Client: The target is an HTH deoR-type domain-containing protein from Pseudomonadota.

Target sequence: MSKRTLTITLQPDWKAALRQAGRRASARSYQGEVLNFESPGVFFGRMTERRWALVRSLQGQGEISLRELARRVERDVKRVHEDVQELLELGLVERGEGGGVVCPFATVHIDMELRAAA

Starting nanobody, numbered sequentially along the chain: EVQLVESGGGLVEAGGSLRLSCVASGLTSSNYLDAWFRQVPGQEREFVSHIERKDKDPYYADSVKGRFTISRDNAKNAMYLQMNELKPDDTAVYYCAAFRRRSKNSSNEFIQFFWGQGTQVTVSS

Consultant: All structures and binding outcomes here are computed predictions, not assay measurements.

Client: Is the mutation E109V, in CDR3, likely to make the binder stickier?

Consultant: Yes, likely stickier. Valine gives up glutamate's side-chain hydrogen bond to target N36 but keeps the backbone bond to it and the contact with target W14. A nonpolar side chain may suit that tryptophan better. This becomes the template, the running best on which trials build.

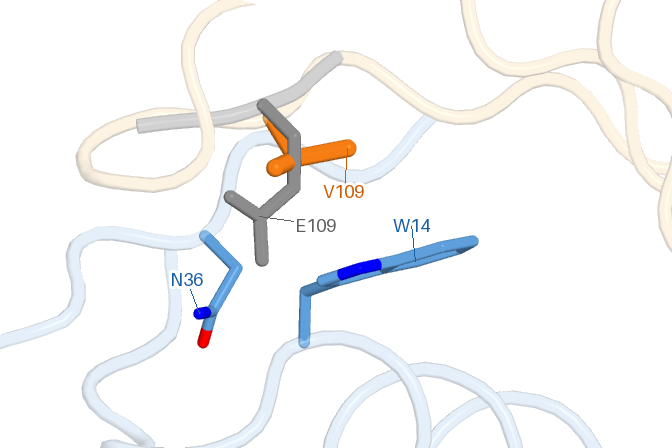
E109V beside target W14 and N36, with the old side chain gray, the new one orange and target residues blue. In every panel, a dashed line is a polar contact in that particular model; some don't hold up in repeat predictions, and the text doesn't count them.

Client: What is the impact of Y59H, in CDR2, on binding strength?

Consultant: Predicted strength is essentially unaffected. Histidine lies against target R19 as tyrosine does, so the smaller ring seems adequate. The template keeps tyrosine.

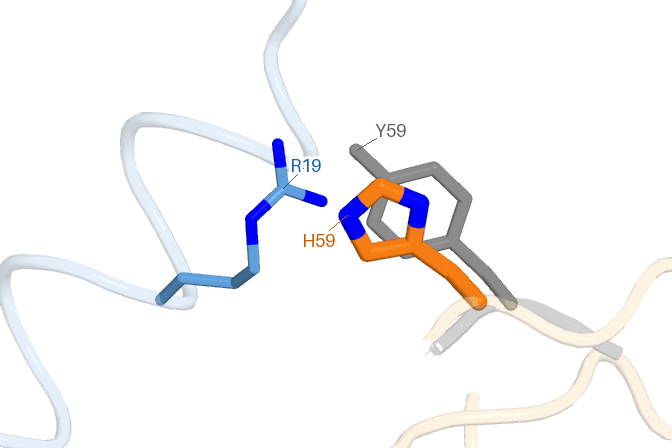
Y59H with target R19.

Client: What happens to affinity with F110N, in CDR3?

Consultant: Predicted affinity falls. Phenylalanine nestles among target L6, E33, L35, G91 and F105, a largely nonpolar patch. Small, polar asparagine only grazes the area, probably leaving it underfilled.

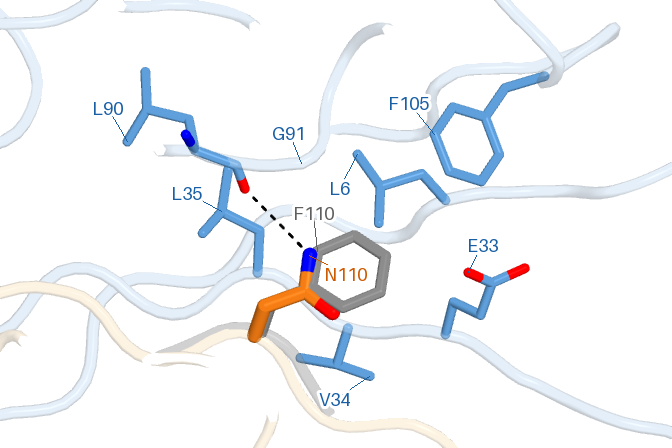
F110N among target L6, E33, L35, G91 and F105.

Client: Does Y59L+F113R hold the target more firmly than the template does?

Consultant: No, much less firmly in the prediction. Leucine hardly reaches target R19. In CDR3, F113 rests on target A21, G32 and V34 and bonds to the G32 backbone, whereas arginine only skims that surface. Binder contacts with target K15 also weaken. Either mutation could be responsible.

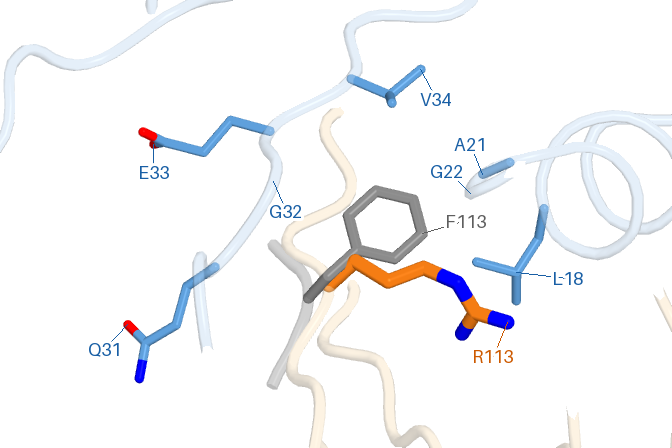
F113R near target A21, Q31, G32 and V34.

Client: Tell me what L33H, in CDR1, does to affinity.

Consultant: It lowers predicted affinity sharply. Leucine fits against K15 and L18 on a target helix, while histidine loses both and merely brushes target W14. The salt bridge from binder D57 to target K15 also goes. A polar ring seems ill suited to this greasy spot.

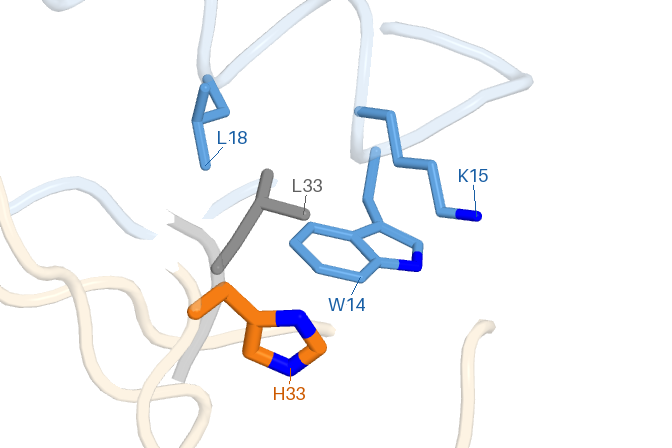
L33H beside target W14, K15 and L18.

Client: Is N108L, in CDR3, likely to make the binder stickier?

Consultant: No, likely less sticky. Asparagine touches target F37 and L90 and hydrogen-bonds to target R46. Leucine touches all of these and adds target L35, but cannot make that bond, which may matter more than extra nonpolar contact.

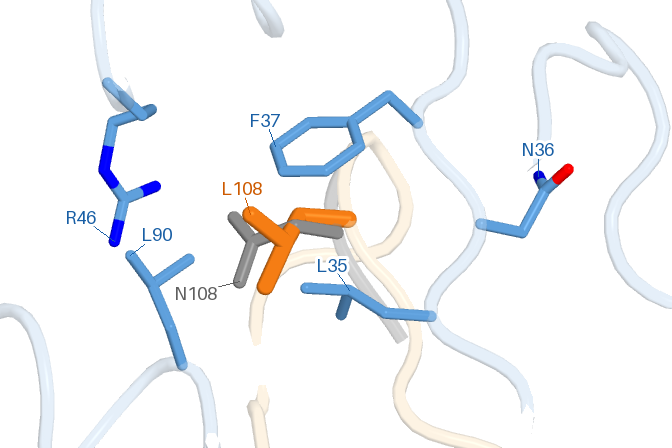
N108L among target L35, F37, R46 and L90.

Client: How does Y59R+N108P affect binding strength?

Consultant: Predicted strength decreases. Arginine brings a positive charge close to target R19, itself positive. Proline contacts target L35, F37 and L90 without bonding to R46, and neighboring binder S107 loses its backbone bond to target E38. Both mutations look costly, but this trial cannot separate them.

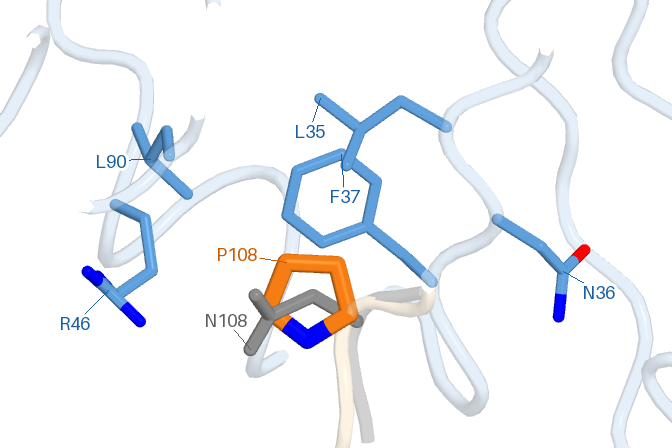
N108P among target L35, F37, R46 and L90.

Client: What happens to affinity with F99M, in CDR3?

Consultant: Predicted affinity holds steady. Methionine takes over phenylalanine's contact with target L18, suggesting that an aromatic ring is unnecessary here. The template is unchanged.

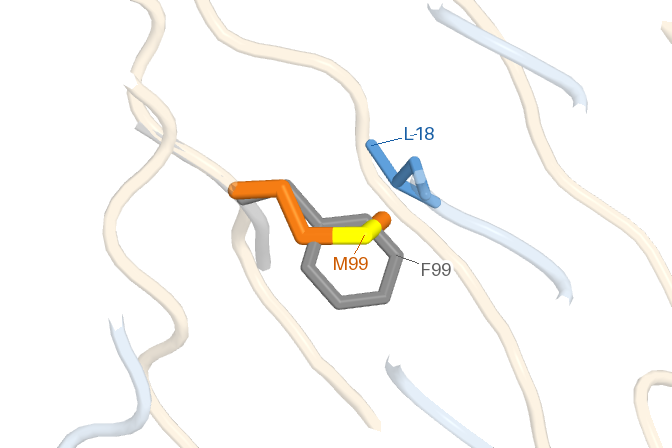
F99M with target L18.

Client: Does S107G, in CDR3, leave the target bound more firmly?

Consultant: No, about as firmly in the prediction. Glycine loses serine's close fit against target E38 and V42 but retains the backbone hydrogen bond to E38, so the side chain probably contributes little. The template keeps serine.

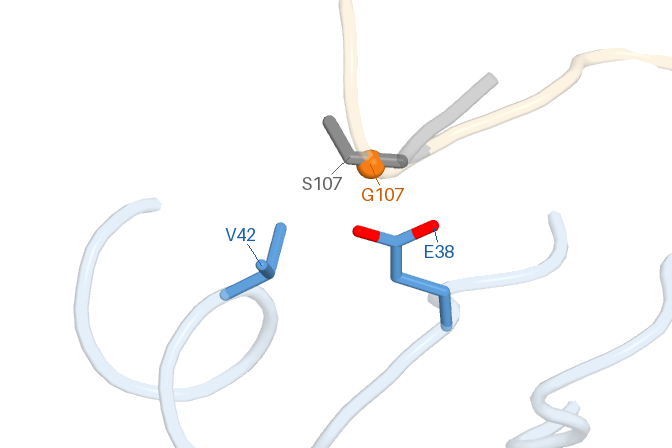
S107G beside target E38 and V42.

Client: Tell me what F110I does to affinity.

Consultant: It lowers predicted affinity. Isoleucine still meets target L35 and G91 but loses L6, E33 and F105. Taken with the asparagine result, this suggests the patch needs the reach of a broad ring as well as a nonpolar occupant.

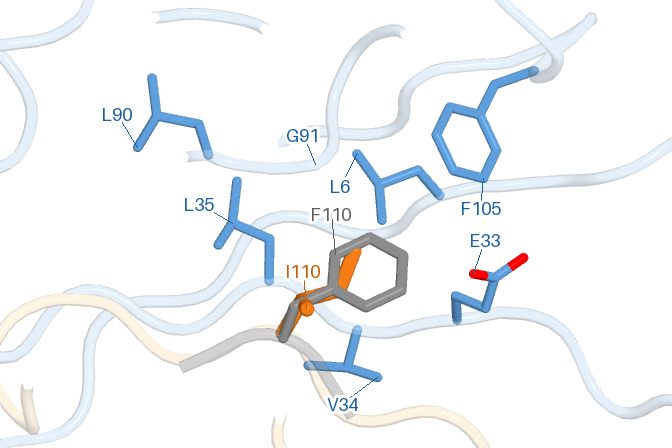
F110I among target L6, E33, L35, G91 and F105.

Client: Is F99I likely to make the binder stickier?

Consultant: Yes, likely stickier. Isoleucine contacts target L18, as phenylalanine and methionine do, so that alone does not explain the gain. Its branched shape may seat the binder differently: framework Q39 now hydrogen-bonds to target S26, and framework E44 leans on target R23. F99I joins the template.

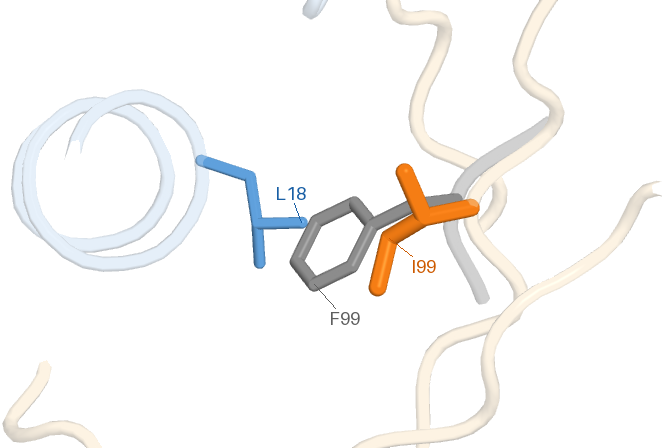
F99I with target L18.

Client: What is the impact of S106G+I111T, both in CDR3, on binding strength?

Consultant: Predicted strength decreases greatly. Serine only brushes target E38, and glycine gains a backbone bond there. But isoleucine's contacts with target W14 and L18 and its backbone bond to target V34 vanish, leaving threonine just grazing target E33. Losing that nonpolar anchor is a plausible cause, though neither mutation is tried alone.

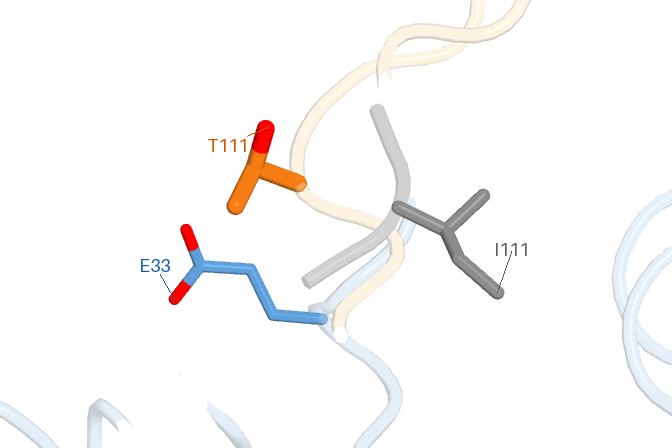
I111T near target E33, with the old binder laid onto the new pose.

Client: What happens to affinity with K104R+I111Y, also in CDR3?

Consultant: Predicted affinity rises. Neither lysine nor arginine at 104 makes a lasting target contact. Tyrosine preserves isoleucine's contacts with target W14 and L18 and the backbone bond to V34, and also presses against V34. Binder R102 gains a salt bridge to target E33. Fuller packing may help, but the credit belongs to the pair, and both enter the template.

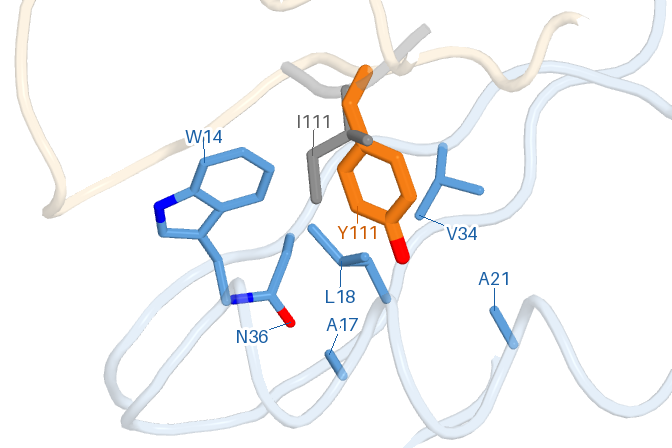
I111Y among target W14, L18 and V34.

Client: Does Y59F hold the target more firmly?

Consultant: No, about as firmly by prediction. Phenylalanine lies against target R19 just as tyrosine does, so the hydroxyl appears dispensable. The template stays as it is.

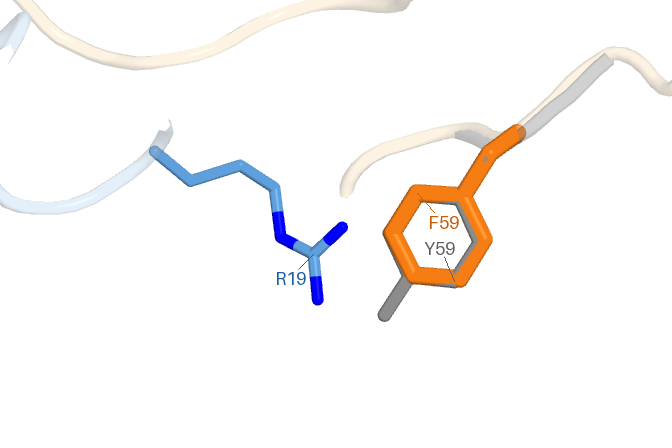
Y59F with target R19.

Client: Tell me what Y59W does to affinity.

Consultant: It leaves predicted affinity about unchanged. Tryptophan also rests on target R19, and its larger ring finds no new partner. Ring size seems to matter little, and tyrosine stays.

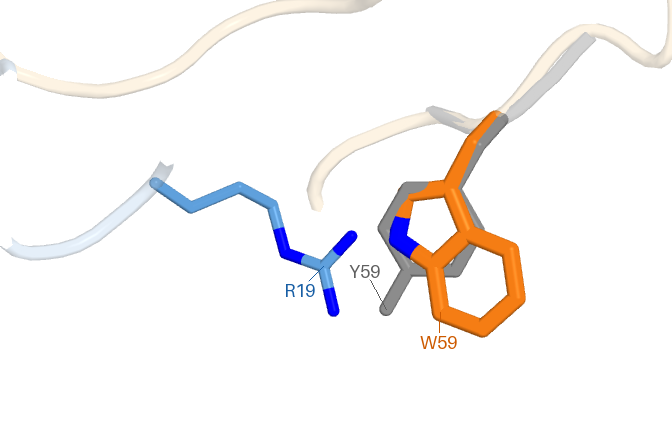
Y59W with target R19.

Client: Is R101A+F113Y, both in CDR3, likely to make the binder stickier?

Consultant: No, likely less sticky. Alanine still touches target W14, as arginine does. Tyrosine keeps phenylalanine's current contacts with target L18, A21 and G22, adding hydrogen bonds to the backbone of L18, G22 and G32. Elsewhere, binder R45 and E52 lose close contact with target R23 and K15, respectively. The local gains do not explain the decline, and neither mutation can be singled out.

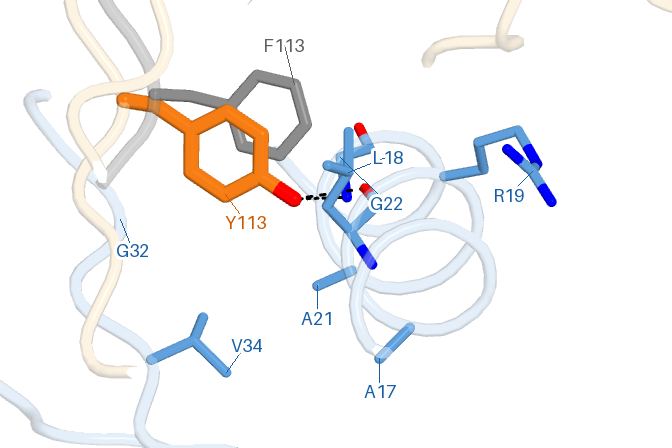
F113Y among target L18, A21, G22 and G32.

Client: How does Y59E+Y111F affect binding strength?

Consultant: Predicted strength is about the same. Glutamate replaces the ring contact with a salt bridge to target R19. Phenylalanine retains tyrosine's contacts with target W14, L18 and V34 and adds A17. Both may be neutral, or their effects may cancel. Neither is carried forward.

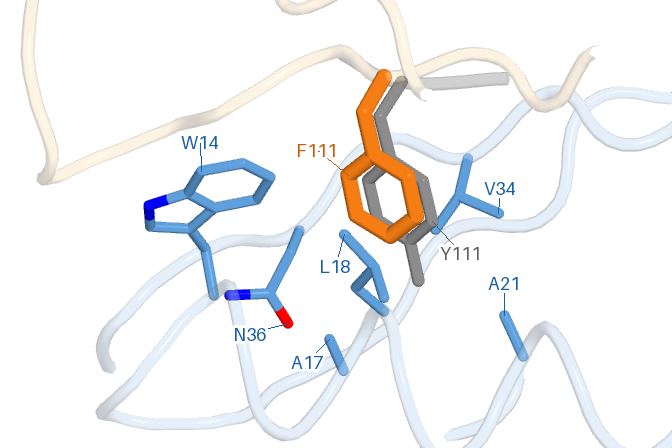
Y111F among target W14, A17, L18 and V34.

Client: What happens to affinity with Y111M?

Consultant: Predicted affinity holds steady. Methionine covers target W14, L18 and V34 and keeps the backbone bond to V34, suggesting that nonpolar bulk matters more here than a ring. The template keeps tyrosine.

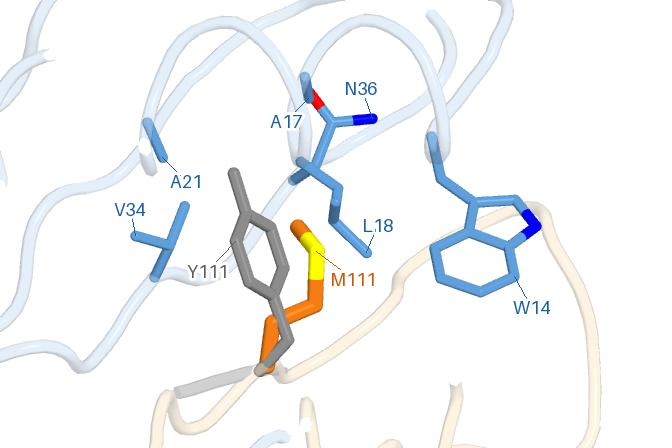
Y111M among target W14, L18 and V34.

Client: Which design comes out best overall?

Consultant: The template carrying F99I+K104R+V109's original swap, E109V, and I111Y. Its predicted binding is far better than the starting design's, and its interface is modelled with confidence.

Final sequence: EVQLVESGGGLVEAGGSLRLSCVASGLTSSNYLDAWFRQVPGQEREFVSHIERKDKDPYYADSVKGRFTISRDNAKNAMYLQMNELKPDDTAVYYCAAIRRRSRNSSNVFYQFFWGQGTQVTVSS

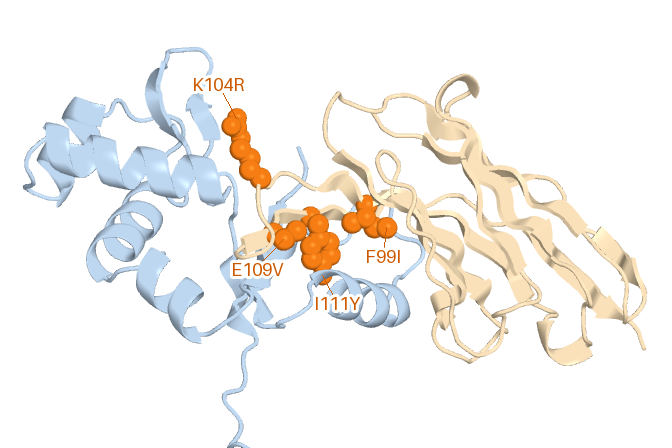
The final complex, target pale blue and binder pale orange, with side chains that differ from the start as orange spheres.

Client: What does this target want from a binder?

Consultant: The predictions favor a CDR3 whose backbone pairs with target V34, N36 and E38 through binder positions 111, 109 and 107. They favor a broad nonpolar ring at binder 110, where phenylalanine fills the patch around target L6, L35 and F105, and asparagine at 108 to bond with target R46.

Against the target helix bearing W14 and L18, they favor nonpolar binder residues: leucine at 33, isoleucine at 99, valine at 109, and something bulky such as tyrosine or methionine at 111. Phenylalanine remains the best-supported choice at 113. Binder 59 accepts various rings against target R19, and 107 can do without its side chain.

The predictions argue against histidine at binder 33, asparagine or isoleucine at 110, and leucine at 108. Leucine or arginine at 59, proline at 108, threonine at 111, and arginine or tyrosine at 113 also deserve caution, as do alanine at 101 and glycine at 106, although each appears only in an unfavorable pair.